# Nanobody variants against an Alteromonadales host cell attachment-required protein

Target, the host cell attachment-required protein: MSSWILVADSARARLFNAETTESALSEIESMIHPEAQQHEQKLTSDLPGSQAGGATGSHHSVGGKTAPKKYEAVKFARELCKYLEAAHNAQKFSQLIVVAAPTFLGSLRKEMSSNVAKVITLEIDKDIVEQDVNSIRGHLPTILPHLAS

Starting nanobody (VHH): DVQLVESGGGLVQPGGSLRLSCAASGFTFSSYLMGWFRQAPGKEREFIGAINGSGGPTYYAISERGRFTISRDNSKNTLYLQMNSLRPEDTAVYYCAAGRDTVLYPHLSRNYLYWGQGTLVTVSS

The predicted pose of the binder on its target:
């Protein structure tokens, strides 16, 4: 009986497997929201004077529409929840633990399907996506919760 | 010299599947982060996913997770992209790339040192 552990913020999510309630975590994969990270890292990739439109506000080539952090976070949460529902329907996990910064955890709650929500055994409101796997495991109970029945 | 050569592109109908390959030479393949990017006409190059050398995690742009699978075979120095449930908007030139391993920013093209010349994928009825 395996648990999945999702550790996320508004730009990335890391997915771990725990084979038993006492096991270490194995990192399965990471999901990235490139538009959010791309926008936040823009100054490291920008060239001075390469932006279109100048003072006129024409942003057709750089992004003619504004994608506020809130919209990108909601989009990412929605896509993550779609992914989790598909994996649950494919029986990839039987239990889910969700760890995310407070604001993003709220977005995940709003977008989570009822079928996946039923198998969430623990929610932790912490921003730890950048921590190593051992530190992340340390934020979880020594014996991971599992569904009764 | 370092070479990355994509293959497996072509014309496929919507809903179909395609497997791309990227043959690598001229560097120690197992030591590199390998990534897939694509560029549709008139659009910016976009990240699809990446895979660390042996023992590391895979990375996916969330919009493509579930349809696309990245894998590698270090014994053959080959990177793969399995694409399922293809749509017309997947029409693009697909590039493989090699770069230094990075934990946070595998989606940024500037982190990749070597690029292939691309293979065209057309999804049309």

The site centred on a target strand running from Glu27 to Ile32. Binder Thr58, Tyr60 and Ile62 formed backbone hydrogen bonds along it, while Ile62 and Arg65 reached helical target residues including Phe76 and Tyr83. The binder's CDR3 loop met target Ile32, Pro34, Gln37, Gln41, Thr44 and Glu130.

All structures and binding effects were computed, not measured. Numbering is sequential along each chain and follows no antibody scheme. Each variant was built from and compared with the reference, the best design up to that point.

## 1. Histidine 107 to glutamate

Changing histidine 107 to glutamate in CDR3 raised predicted affinity. His107 had rested against target Ile32, Pro34 and Gln37. Glu107 kept the Ile32 contact and formed a salt bridge with target Arg12, a charge pairing that probably explains the gain. The binder also shifted, and its Arg110 left target Thr44. This variant became the reference.

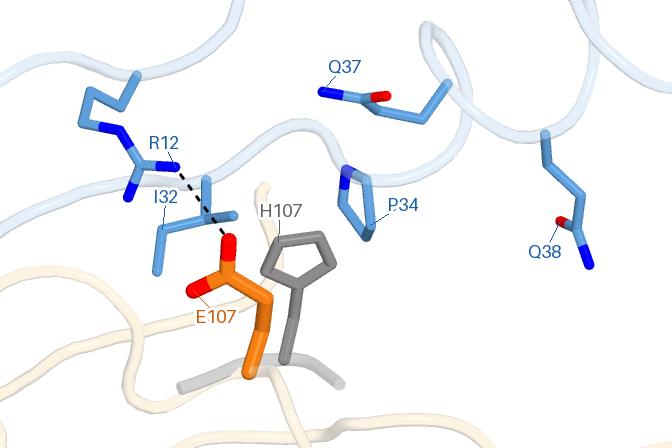
Histidine 107 (gray) to glutamate (orange), with target Arg12, Ile32, Pro34, Gln37 and Gln38 in blue. These views use one predicted model apiece and draw its polar contacts as dashes; the text goes by what most predictions agree on, which may be fewer bonds.

## 2. Tyrosine 59 to serine, glutamate 107 to glutamine

Together, tyrosine 59 to serine and glutamate 107 to glutamine were computed to be strongly unfavorable. In CDR2, Ser59 replaced ring packing against target Ser30 and Ile32 with a hydrogen bond to Ser30. Gln107 touched target Ile32 and Gln37 but, being neutral, lost the salt bridge to Arg12. This variant alone could not separate the two effects.

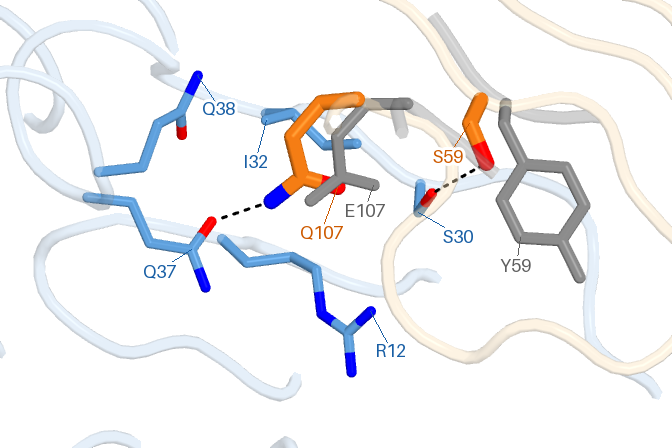
Tyrosine 59 to serine and glutamate 107 to glutamine, near target Arg12, Ser30, Ile32 and Gln37.

## 3. Proline 57 to alanine, tyrosine 105 to arginine

The variant combining proline 57 to alanine with tyrosine 105 to arginine was expected to be a much weaker binder. In the reference, Pro57 of CDR2 lay against target Glu27, while Tyr105 of CDR3 leaned on target Arg12 and hydrogen-bonded to Glu130. The variant could not be placed reliably, and either change may have been responsible.

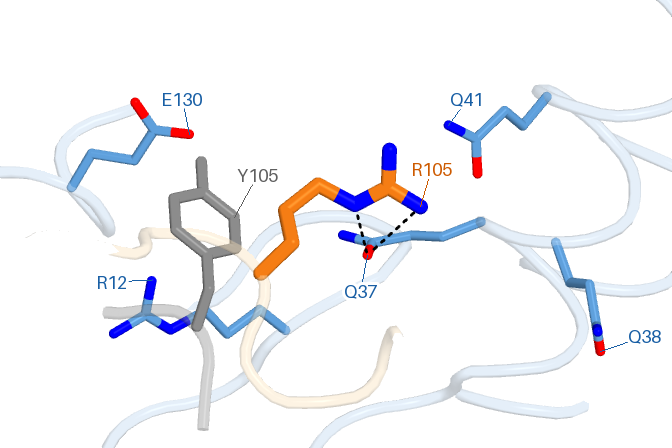
Tyrosine 105 to arginine, with target Arg12, Gln37, Gln38, Gln41 and Glu130.

## 4. Tyrosine 105 to aspartate

With tyrosine 105 to aspartate, predicted affinity fell sharply. No dependable binding arrangement emerged. An acid might seem a suitable partner for target Arg12, but aspartate lacks the ring that lay against that residue and could repel target Glu130.

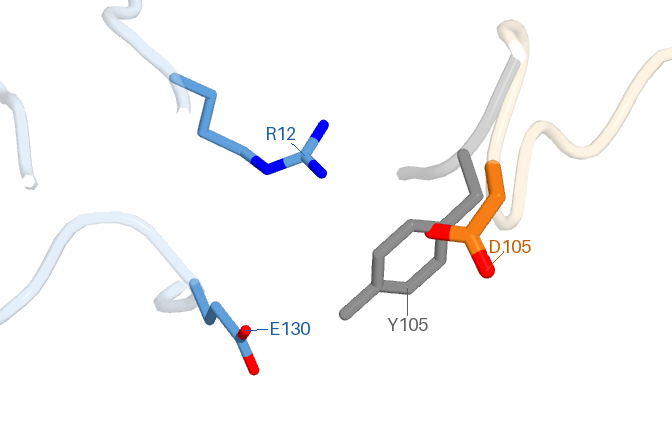
Tyrosine 105 to aspartate, overlaid on the reference pose beside target Arg12 and Glu130.

## 5. Glutamate 107 to tryptophan

Glutamate 107 to tryptophan was predicted to be severely damaging, and the binder's position became uncertain. A bulky, neutral indole cannot replace the salt bridge to target Arg12, and it may also have fitted poorly beside target Ile32.

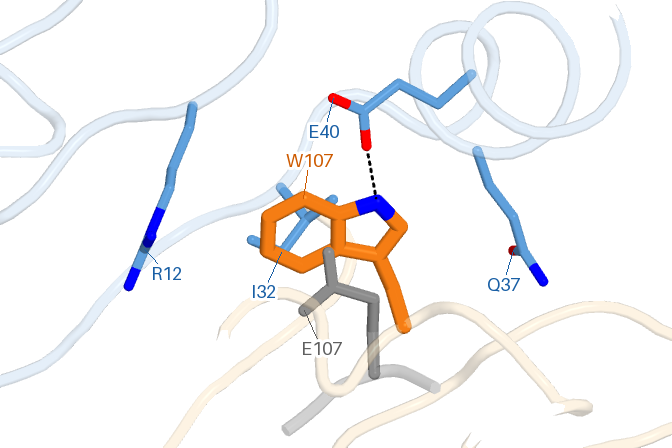
Glutamate 107 to tryptophan, with target Arg12, Ile32, Gln37 and Glu40.

## 6. Tyrosine 105 to asparagine

For tyrosine 105 to asparagine, the predicted effect was strongly negative, with no trustworthy model of the complex. Because asparagine is neutral, charge repulsion alone could not explain the losses at this position. More likely, tyrosine's ring and long reach were needed to engage target Arg12 and Glu130 together.

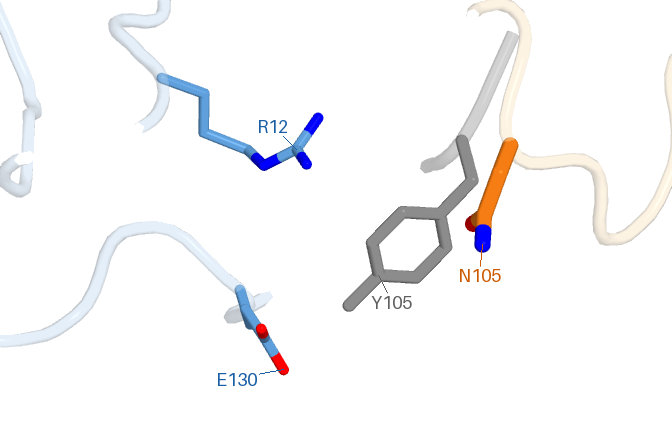
Tyrosine 105 to asparagine, superimposed on the reference pose near target Arg12 and Glu130.

## 7. Threonine 58 to alanine

Threonine 58 to alanine, in CDR2, was computed to be unfavorable. Both residues made the same backbone hydrogen bond with target Ser30, so the contacts did not explain the decline. Alanine's lower tendency to adopt a strand conformation is one possible reason.

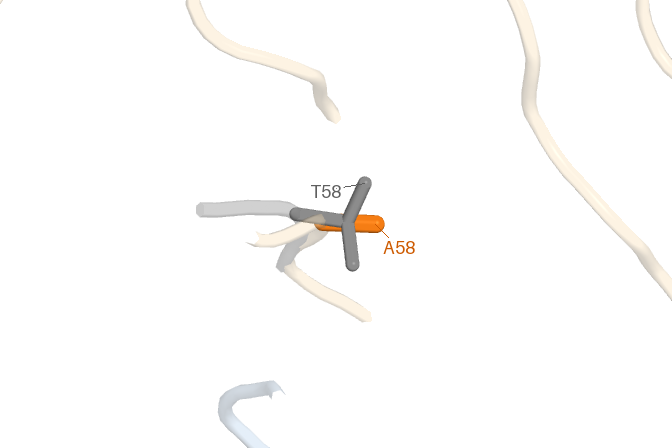
Threonine 58 to alanine, with the old binder laid onto the new pose and no target residue close enough to draw.

## 8. Glycine 56 to leucine

Changing glycine 56 to leucine was predicted to be advantageous. Gly56 had made no consistent contact, whereas Leu56 settled against target Ile28. Nearby, binder Pro57 also reached Ile28, and Thr58 gained a hydrogen bond to target Glu29. Added hydrophobic surface and a less flexible backbone may both have helped seat CDR2 along the strand. The change was carried forward.

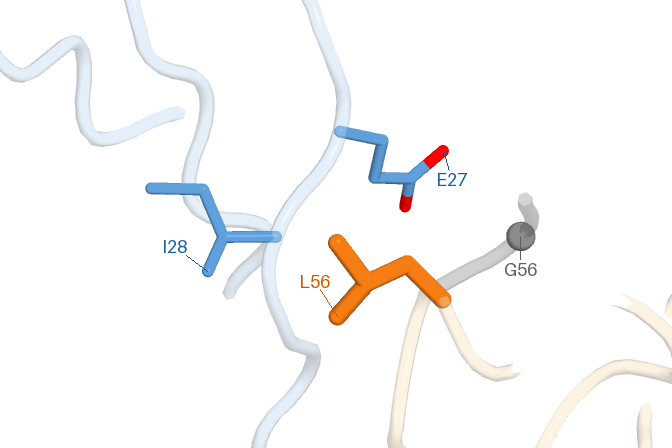
Glycine 56 to leucine near target Glu27 and Ile28, with the old binder laid onto the new pose.

## 9. Leucine 104 to lysine

Leucine 104 to lysine left predicted affinity about the same. Leu104 had no persistent partner in the reference, and Lys104 formed a salt bridge with target Glu130. The cost of drawing charged groups away from water may have offset their attraction. The reference kept leucine.

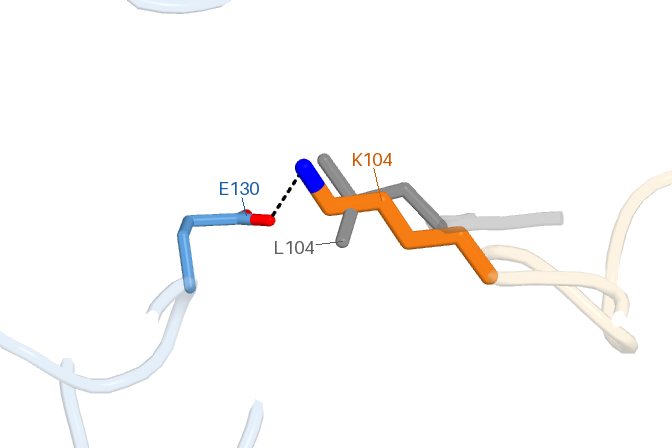
Leucine 104 to lysine, beside target Glu130.

## 10. Threonine 58 to lysine

Threonine 58 to lysine was predicted to be tolerated, without a gain, and was not retained. Lys58 lost the hydrogen bond to target Glu29 but preserved the backbone bonds to Ile28 and Ser30. This suggested that threonine's bond to Glu29 was dispensable.

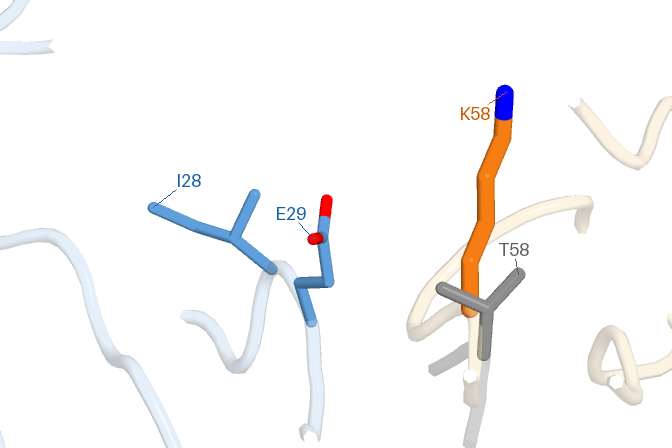
Threonine 58 to lysine, with target Ile28 and Glu29.

## 11. Leucine 108 to aspartate

The predicted effect of leucine 108 to aspartate was neutral. Neither side chain engaged the target consistently, which may be why so different a chemistry mattered so little. Binder Glu107 picked up a contact with target Gln37, but the reference stayed as it was.

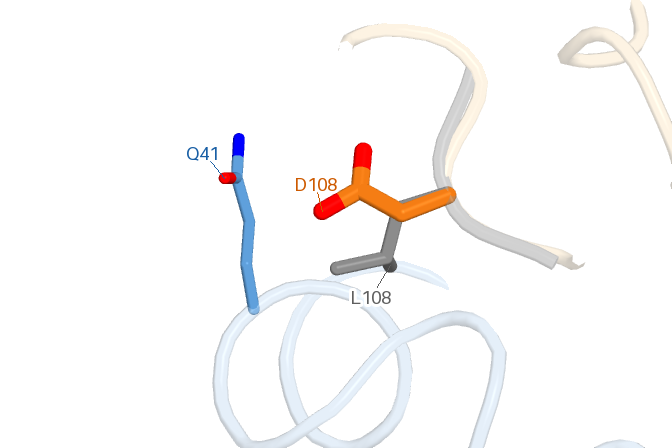
Leucine 108 to aspartate, near target Gln41.

## 12. Proline 57 to tryptophan

Proline 57 to tryptophan was expected to give a far weaker binder. Pro57 had fitted against target Glu27 and Ile28, and the variant found no reliable placement. Tryptophan may have crowded the strand or removed a backbone constraint that shaped CDR2.

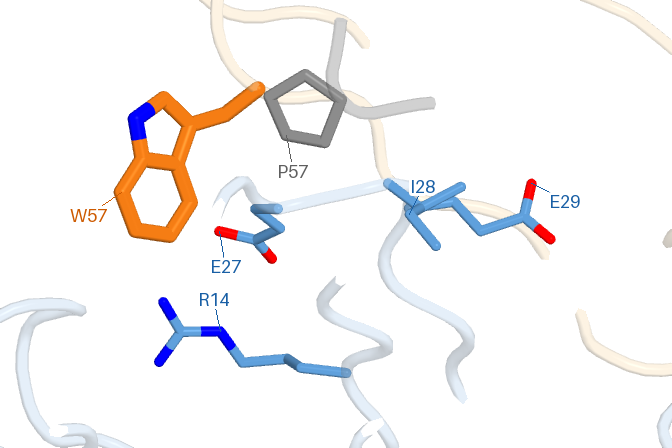
Proline 57 to tryptophan, with target Arg14, Glu27, Ile28 and Glu29.

## 13. Proline 57 to alanine, tyrosine 105 to glycine

When proline 57 to alanine was paired with tyrosine 105 to glycine, predicted affinity fell steeply. The modelled complex was too uncertain to assign contacts. Glycine leaves no side chain for target Arg12 or Glu130, so the result fitted the earlier Tyr105 replacements, although the contribution of Ala57 remained unknown.

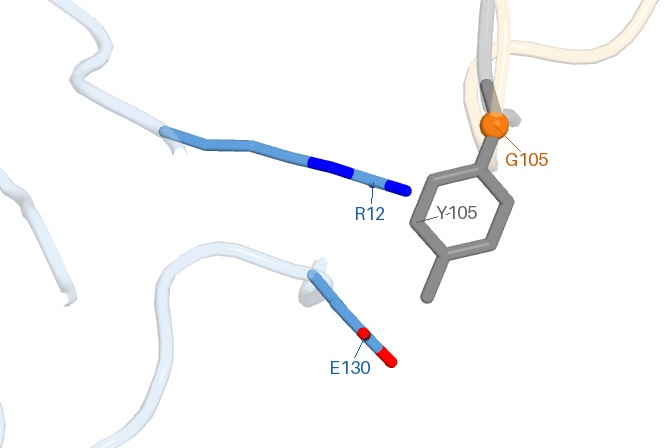
Tyrosine 105 to glycine, with target Arg12 and Glu130.

## 14. Tyrosine 59 to serine, serine 109 to threonine

Tyrosine 59 to serine with serine 109 to threonine was computed to be favorable, and both changes entered the reference. Ser59 again exchanged packing against target Ser30 and Ile32 for a hydrogen bond to Ser30. Position 109 had no lasting target contact before or after, while binder Leu104 gained one with target Arg14. Neither change could be credited alone. However, Ser59 was compatible with a gain here, which pointed to Gln107 as the likelier problem in variant 2.

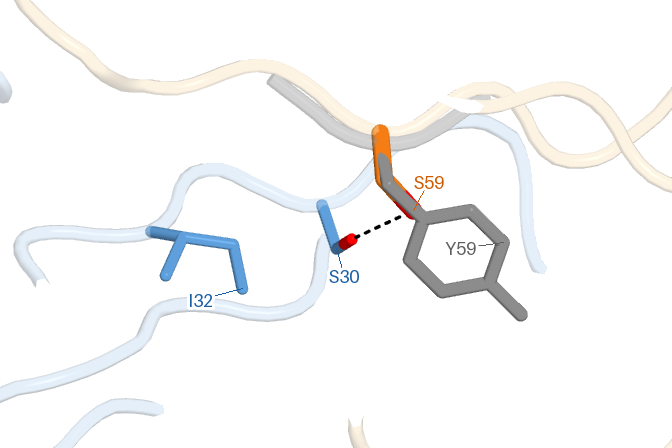
Tyrosine 59 to serine, beside target Ser30 and Ile32.

## 15. Arginine 110 to glutamate

Arginine 110 to glutamate was expected to bind about as well as the reference and was not kept. Neither residue held a steady contact with the target, consistent with a position where charge mattered little.

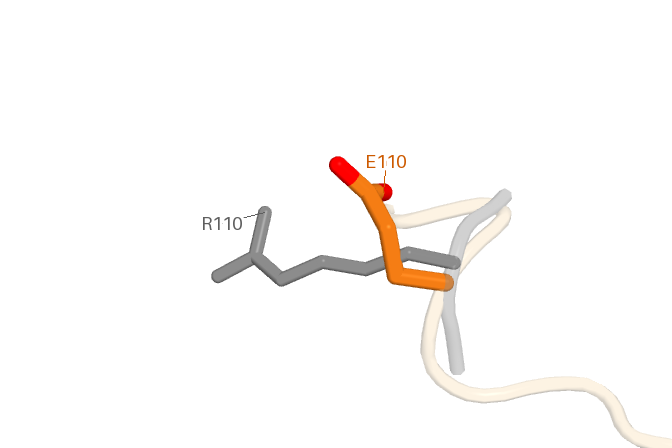
Arginine 110 to glutamate, with no target residue near enough to show.

## 16. Threonine 58 to arginine

Threonine 58 to arginine was predicted to be highly damaging. Thr58 had hydrogen-bonded to target Ile28, Glu29 and Ser30, whereas the variant had no convincing bound arrangement. Since lysine had been tolerated in an earlier reference, positive charge or length alone seemed an insufficient cause, and the contacts left the difference unexplained.

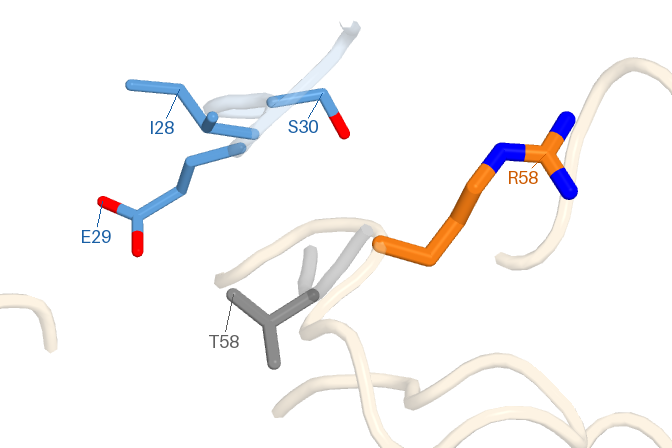
Threonine 58 to arginine, overlaid on the reference pose with target Ile28, Glu29 and Ser30.

## The best design and what the predictions favor

Variant 14 was best overall, with a confidently modelled interface and far higher predicted affinity than the start. It carried glycine 56 to leucine, tyrosine 59 to serine, histidine 107 to glutamate and serine 109 to threonine.

Final sequence: DVQLVESGGGLVQPGGSLRLSCAASGFTFSSYLMGWFRQAPGKEREFIGAINGSGLPTSYAISERGRFTISRDNSKNTLYLQMNSLRPEDTAVYYCAAGRDTVLYPELTRNYLYWGQGTLVTVSS

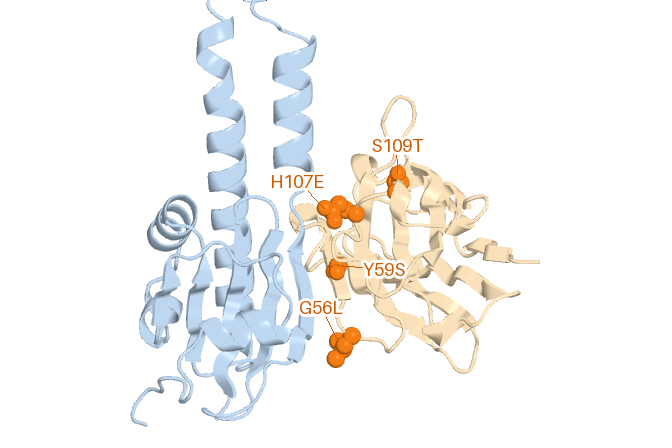
The final complex, with the target in pale blue, the binder in pale orange and side chains that differ from the start as orange spheres.

The predictions favor a binder that pairs its backbone at positions 58, 60 and 62 with target Ile28, Ser30 and Ile32. Framework residues that were never varied support this pairing: hydrophobic Phe47 on target Ile32, Ile62 against target Met31 and Phe76, and Arg65 in a salt bridge with target Glu29.

In CDR2, they favor compact Pro57, threonine at 58 (with lysine tolerated) and leucine over glycine at 56, although Leu56's own contact did not persist in the final model. Small, polar Ser59 is favored in combination with Thr109. In CDR3, they favor an acid at 107 for target Arg12, and tyrosine at 105 to span target Arg12 and Glu130.

The changes to avoid are replacing Tyr105, removing the charge at 107, tryptophan at 57, and alanine or arginine at 58. The charged replacements tried at 104, 108 and 110 were tolerated but brought no predicted benefit.